The starting design was an antibody Fv, made of heavy (HC) and light (LC) variable domains, set against a largely helical stretch of a putative Iroquois-class homeobox protein, IRX, from Ixodes scapularis.

Target sequence: KRHERTTNTLKAWLYEHRKNPYPTKGEKIMLAIITKMTLTQVSTWFANARRRLKKENKMTWEPRNK

Starting design: VH: QVQLQQSGPELVKPGVSVKISCKASGYTSTVLVIYWVKQRPGQGLEWIGWIVLSYGRTKYNEKFKGKATLTADTSSSTASMQLSSLTSEDSAVYFCARMTLGSLDYWGQGTSVTVSS VL: DIVLTQSPASLAVSLGQRATISCRASESLYDYGENKLNWYQQKPGQPPKLLIYRASTLQSGIPARFSGSGSRTDFTLTINPVEADDVATYYCQQFLVDPDTFGSGTKLEIK

A model of the two together, with the target as the first chain:
Amino acid sequence: KRHERTTNTLKAWLYEHRKNPYPTKGEKIMLAIITKMTLTQVSTWFANARRRLKKENKMTWEPRNK
Amino acid sequence: QVQLQQSGPELVKPGVSVKISCKASGYTSTVLVIYWVKQRPGQGLEWIGWIVLSYGRTKYNEKFKGKATLTADTSSSTASMQLSSLTSEDSAVYFCARMTLGSLDYWGQGTSVTVSS
Amino acid sequence: DIVLTQSPASLAVSLGQRATISCRASESLYDYGENKLNWYQQKPGQPPKLLIYRASTLQSGIPARFSGSGSRTDFTLTINPVEADDVATYYCQQFLVDPDTFGSGTKLEIK
């Protein structure tokens, strides 16, 4: 239940920033605090989310890093 | 050392509004989240909401929507809570605290609000 | 809302003895490999003070005689040995499910 709500916050951010889905360090810190997750958990979530979108051919941005 | 300094006590009549301030200093973090708590005698602690100072993003306990409004002034590192349409149920001590990963590790001294006729 | 039931509501403990305070959650607080429960101490006229976070991690600056244990729905704060400075009210807090909620408090006195 909480896990689902936490994911919704991150999903909303991802959707809002789908043209550039790479949060800055400050944005990750903010997201970690408000979702009550670690910074590593937030970073991992975004890496996985971007990978899922690429696999589903829903990528709307150019990859920045390999 | 992080410090949260709250505004002084308020004695007010029913139906008016009051604004409580919480000024932060001594922190090194680029992101500060201020969490607000209500404490009535004999009723323990209630979460009101939190605000991310630099971003102005808020979240409220549904119970306090319409009662509390959280704002922030990044230039002065100050979070504020306005309580509207005060009744005797709003008489309490109100605390601000820094939230980090769900815990509240630094607290303001508290602001007493007394609503009397 | 997750209800946190603390017991006892009050207790009196002799100096040097062990105090045990219980917090029971109406649903499991375990998520992401940790229990989302904190303990606070509050003395009259003062703000709460964080003692334990994530059920069992001692906050910096808190004496080792405070410890937290338990998992999922059943949590315990232990004070051993109890000292005069420990006279206070103790609260648990869950931060897993909105709204965050606090226990009703346990008042510790020296007998």

All structures and binding outcomes described here were computed, and none was measured. Numbering runs sequentially along each chain; residues marked HC or LC belong to the binder, and unmarked ones to the target.

The HC lay along a hydrophobic helix. HC Val31 packed against Ile29, Met30 and Ile33, HC Val52 and HC Tyr55 against Met30, HC Val33 and HC Met99 against Ile33, and HC Trp50 and HC Arg57 against Ile34. The LC met more polar surroundings. LC Tyr32 rested on His3 and Gln41, while LC Leu96 and LC Val97 lay against Arg2, the leucine adding a backbone hydrogen bond. Lys36, in a target loop, touched LC Phe95 and formed a salt bridge with LC Asp100. A script chose the swaps, and each candidate was built on, and compared with, the best design so far, called the template.

For the candidate carrying HC W50R and HC T100M, binding probably deteriorated sharply. HC Trp50 had covered Ile34, whereas HC Thr100 had only grazed Ile33, and the new complex could not be placed with confidence. Exchanging a broad aromatic surface for a charge beside an isoleucine seemed the likelier cause, although the swaps were not separated.

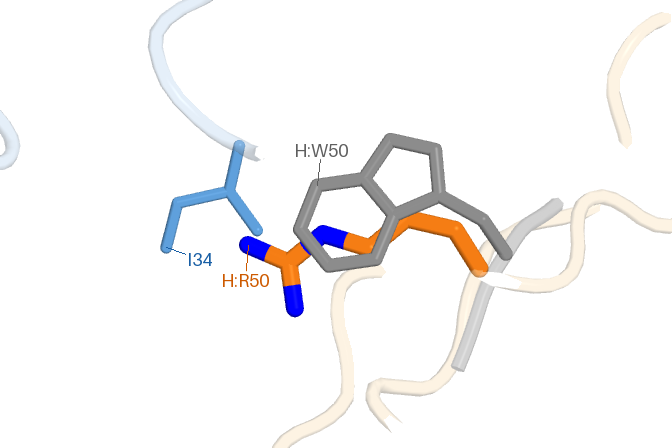
HC W50R beside Ile34, with the old side chain in gray, the new one in orange and the target's residues in blue. Each close-up shows one of several predicted models, with close polar atoms joined by dashes; some don't hold up in repeat predictions, and the text doesn't count them.

HC V52M, LC Y32K and LC F95L together made what was likely a far poorer binder than the template. The original residues had packed on Met30, on His3 and Gln41, and on Lys36, respectively, and no reliable arrangement emerged without them. The added lysine may have been unwelcome near the target's basic N-terminus, but any of the three could have been responsible.

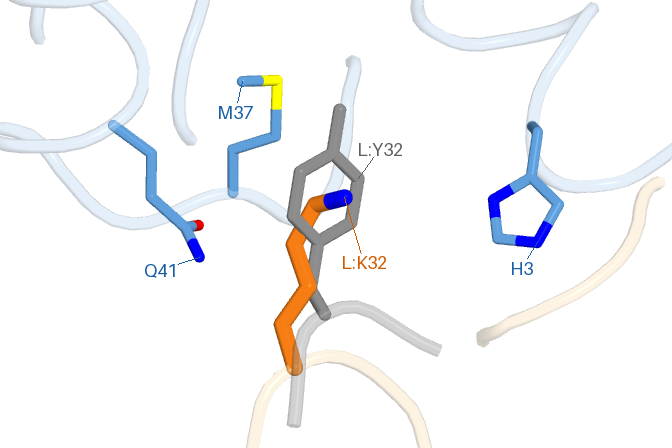
LC Y32K with His3, Met37 and Gln41.

After HC T30D, HC V31L and LC F95W, the binder was predicted to hold the target much more loosely. HC Thr30 had skimmed Ile29, HC Val31 had sat among Ile29, Met30 and Ile33, and LC Phe95 had supported Lys36. The model settled on no dependable pose, perhaps because two packed side chains grew while a charge arrived at the edge of a hydrophobic patch.

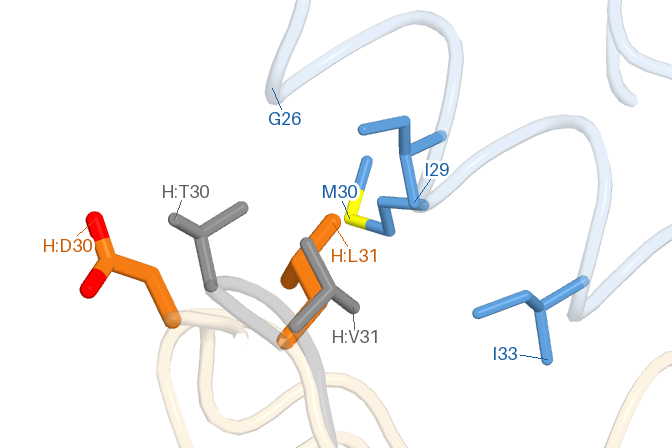
HC V31L and HC T30D laid onto the template's pose, with Ile29, Met30 and Ile33.

Following HC V31L, HC L101M and LC D98T, the candidate was expected to bind far less tightly. Its placement was too uncertain to yield contacts. HC Leu101 had lightly touched Ala32, Ile33, Lys36 and Met37, and LC Asp98 had lain at the fringe of Arg2, Arg5 and Lys36, where its negative charge may have helped. The recurrence of HC V31L cast suspicion on leucine there without isolating it.

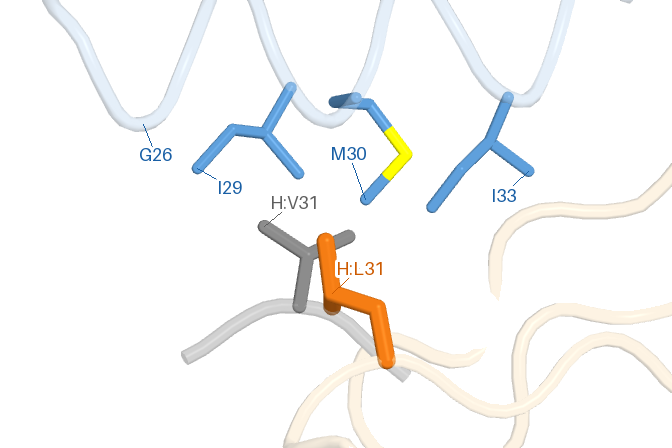
HC V31L with Gly26, Ile29, Met30 and Ile33.

With HC T100Y alone, binding probably persisted about unchanged. The tyrosine packed on Ile33, which the threonine had hardly reached, and LC Asp31 gained a hydrogen bond to His3. The position evidently had room for a ring, but the extra contacts brought no clear benefit, and the starting design remained the template.

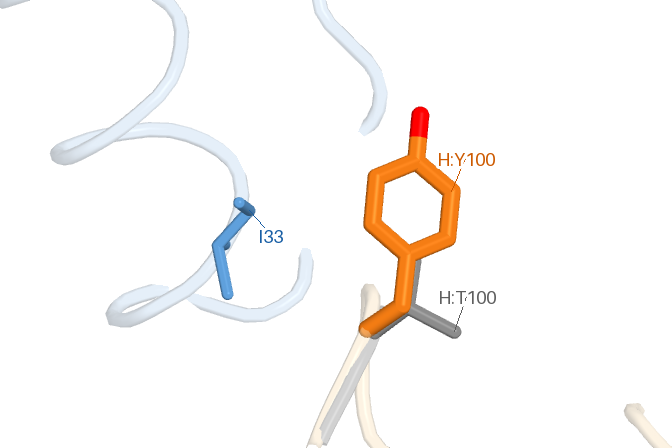
HC T100Y next to Ile33.

HC L101A with LC Y32L likely gave a better binder, and this candidate became the template. HC Ala101 packed on Lys36, where the leucine had made only glancing contacts. LC Leu32 gave up the tyrosine's packing on His3 and Gln41 and merely brushed Met37 and Gln41. Elsewhere, LC Ser28 gained a backbone hydrogen bond to Arg2, and LC Lys36 bonded to the backbone of the target's Lys36. Smaller side chains may have let the partners settle closer, though neither swap could be credited alone.

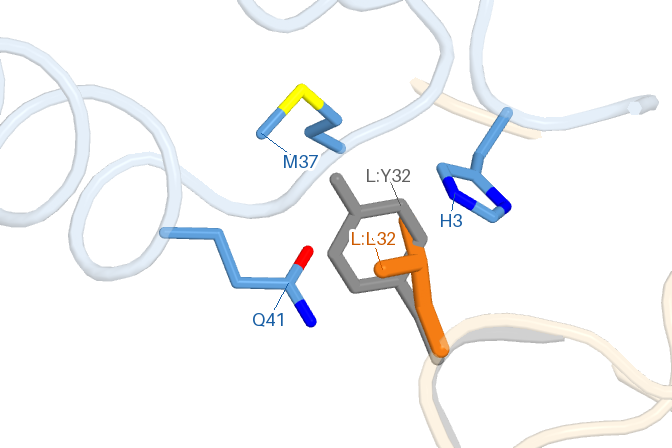
LC Y32L with His3, Met37 and Gln41.

After HC R57H, HC M99I and LC L96D, the predicted hold on the target was far weaker. The replaced residues had packed on Ile34, Ile33 and Arg2, respectively, and no credible complex was obtained. Aspartate might seem a natural partner for Arg2, but it removed the leucine's nonpolar surface, while the shorter HC side chains may have fallen short of the helix.

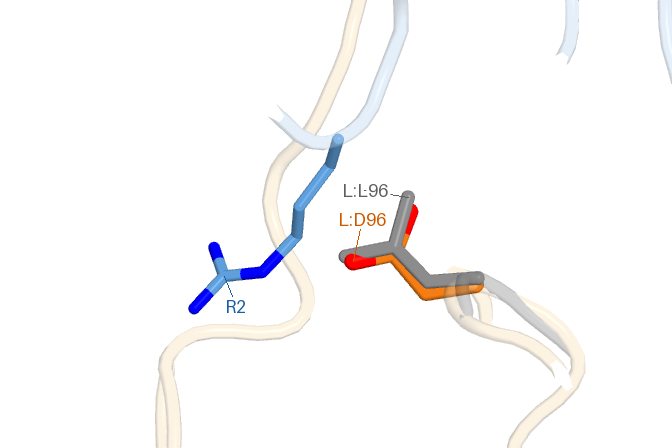
LC L96D laid onto the template's pose, beside Arg2.

Following HC V33R, LC L32V and LC D100L, much weaker binding was expected. The candidate put a long, charged side chain where HC Val33 had packed on Ile33, shortened the lightly engaged LC Leu32, and removed the carboxylate that had paired with Lys36. No pose could be trusted, plausibly because both the hydrophobic and the charged parts of the site were mismatched.

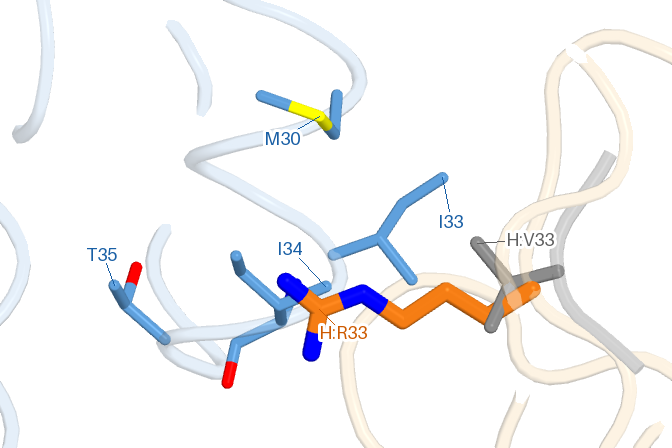
HC V33R laid onto the template's pose, with Met30, Ile33 and Ile34.

For the HC A101G candidate, binding probably deteriorated. The alanine had packed on Lys36, but glycine kept no stable contact with the target. The backbone hydrogen bond from LC Ser28 to Arg2 also disappeared, although HC Val31 picked up packing on Ile33. This single swap suggested that even a methyl group was useful here, either by filling space or by restraining the CDR-H3 loop.

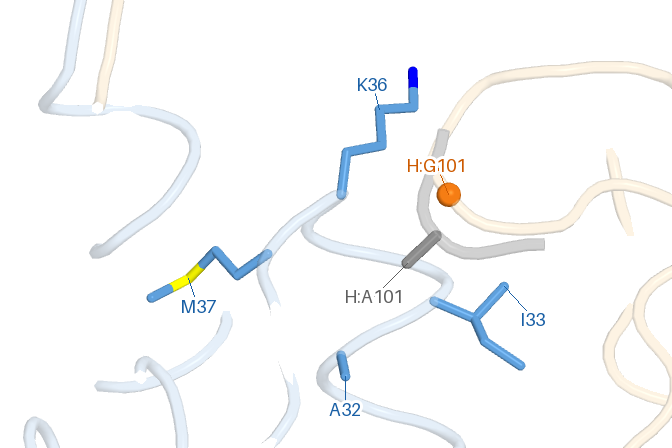
HC A101G with Ala32, Ile33, Lys36 and Met37.

LC E27Q, LC L32M and LC D98K produced what was likely a much poorer binder. In the template, LC Glu27 had formed a salt bridge with Arg2 and LC Asp98 another with Lys36, while LC Leu32 lay loosely by Met37 and Gln41. The binding mode was now unresolved. Neutralising one acid and reversing the charge of another, opposite a basic surface, offered the readiest explanation.

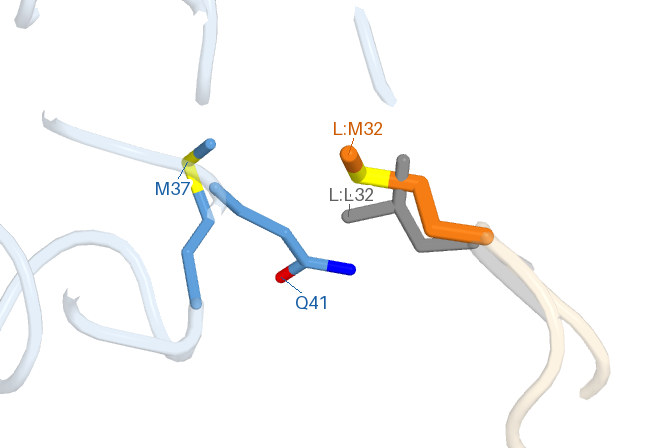
LC L32M laid onto the template's pose, with Met37 and Gln41.

After HC A101V, the binder was predicted to hold on more tightly, and it became the new template. Where alanine had packed only on Lys36, valine engaged Ala32, Ile33, Lys36 and Met37, and LC Leu32 now packed on Gln41. A compact, branched side chain apparently filled this niche at the end of the helix, which glycine and alanine underfilled and the longer leucine had touched only loosely.

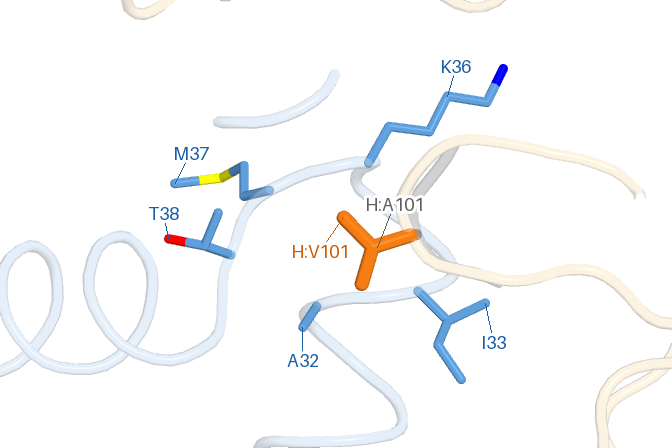
HC A101V with Ala32, Ile33, Lys36 and Met37.

Following HC V101G and LC D31R, the candidate was expected to bind much less tightly, and it had no convincing pose. Glycine removed the side chain that had packed from Ala32 to Met37, in keeping with its earlier cost. LC Asp31 had only just reached His3, but an arginine there may have added repulsion from the basic N-terminus.

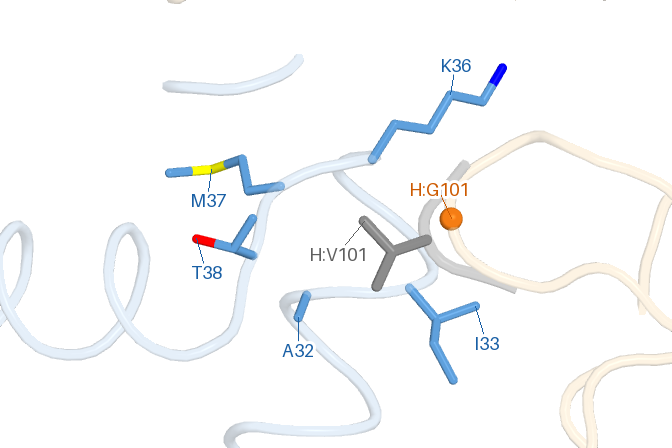
HC V101G with Ala32, Ile33, Lys36 and Met37.

For the candidate with HC V31A, HC T100G and LC Y30I, binding probably deteriorated greatly. HC Val31 had packed on Gly26, Ile29 and Met30, but alanine retained only Met30. HC position 100 still just grazed Ile33, and LC position 30 had no lasting contact before or after. HC Tyr55 also lost its packing on Glu27, and HC Val101 its packing on Ala32 and Ile33. The smaller HC side chains seemed to have loosened the fit along the helix.

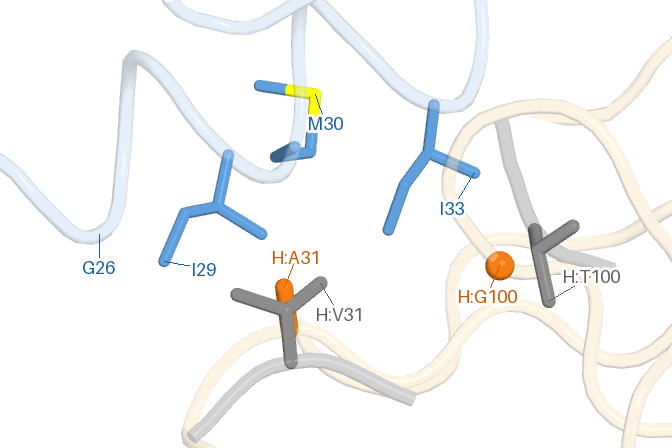
HC V31A and HC T100G with Gly26, Ile29, Met30 and Ile33.

HC V31I, HC Y55F and HC G102Y likely yielded a better binder, and all three were carried into the template. HC Ile31 kept the valine's contacts with Gly26, Ile29 and Met30. HC Phe55 still packed on Gly26, Glu27 and Met30, but lacked the tyrosine's hydrogen bond to the Glu27 backbone. HC Tyr102 brushed Thr38, where glycine had made no stable contact. These modest changes did not clearly explain the gain, though isoleucine, unlike leucine, preserved valine's beta-branching while adding nonpolar surface.

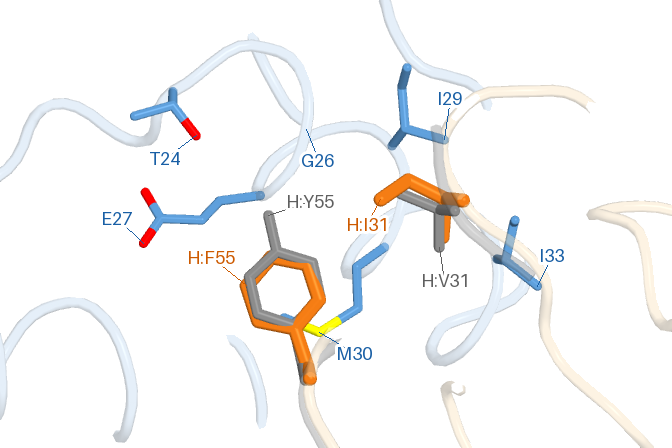
HC V31I and HC Y55F with Gly26, Glu27, Ile29 and Met30.

After LC L32F, the binder was predicted to hold on about as tightly as the template, which was retained. The leucine had packed on Met37 and Gln41, and the phenylalanine packed on His3 and Gln41, as the original tyrosine had. Trading one neighbour for another appeared to be an even exchange.

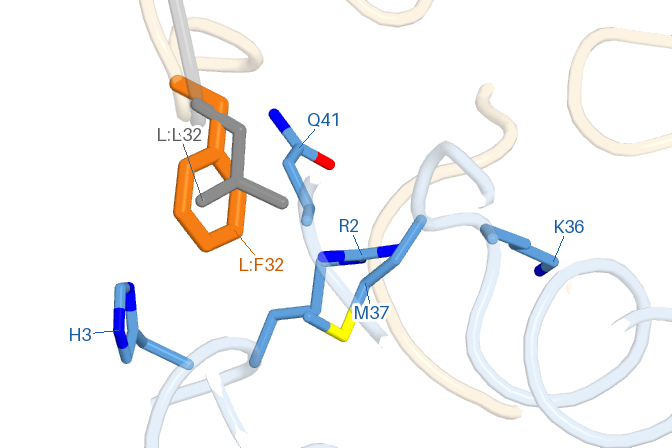
LC L32F with His3, Met37 and Gln41.

Following HC V33I, the candidate was expected to bind less tightly and was set aside. Both side chains packed on the target's Ile33, so the contacts did not account for the loss. The additional carbon may have crowded a space that valine already filled.

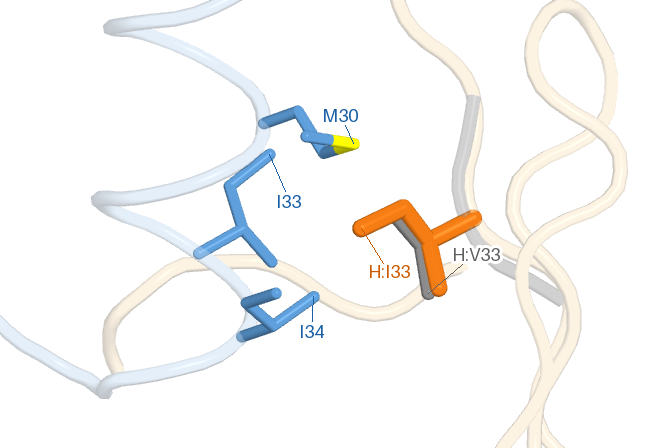
HC V33I with the target's Met30, Ile33 and Ile34.

The best design overall therefore differed from the start by HC V31I, HC Y55F, HC L101V, HC G102Y and LC Y32L. It was predicted to bind far better than the starting design, through a confidently modelled interface.

Final design: VH: QVQLQQSGPELVKPGVSVKISCKASGYTSTILVIYWVKQRPGQGLEWIGWIVLSFGRTKYNEKFKGKATLTADTSSSTASMQLSSLTSEDSAVYFCARMTVYSLDYWGQGTSVTVSS VL: DIVLTQSPASLAVSLGQRATISCRASESLYDLGENKLNWYQQKPGQPPKLLIYRASTLQSGIPARFSGSGSRTDFTLTINPVEADDVATYYCQQFLVDPDTFGSGTKLEIK

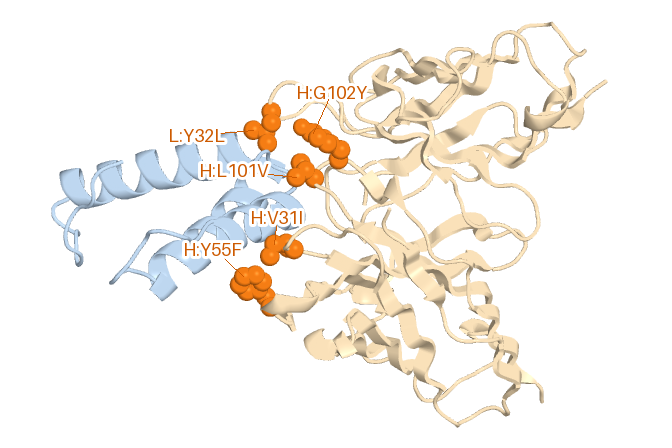
The whole final complex, with the target in pale blue, the binder in pale orange and the side chains that differ from the start as orange spheres.

Taken together, the predictions favored closely fitted nonpolar side chains along the helix from Gly26 to Ile34. Single swaps gave the firmest evidence: valine surpassed alanine, and alanine glycine, at HC 101, while valine surpassed isoleucine at HC 33. The best design also had a beta-branched residue at HC 31 and an aromatic ring at HC 55, and retained HC Val52 on Met30, HC Met99 on Ile33, and HC Trp50 and HC Arg57 on Ile34. HC 100 tolerated tyrosine, and LC 32 accepted leucine or phenylalanine.

Opposite the basic residues, the predictions favored an acidic LC. In the final model, LC Asp31 paired with Arg2, and LC Asp98 and LC Asp100 with Lys36, supported by packing from LC Leu96 and LC Phe95, respectively. The changes to avoid were excess bulk at HC 33, glycine at HC 101 and, on the weaker evidence of combined swaps, leucine or alanine at HC 31, new charges against the hydrophobic helix, and loss or reversal of the LC's negative charges.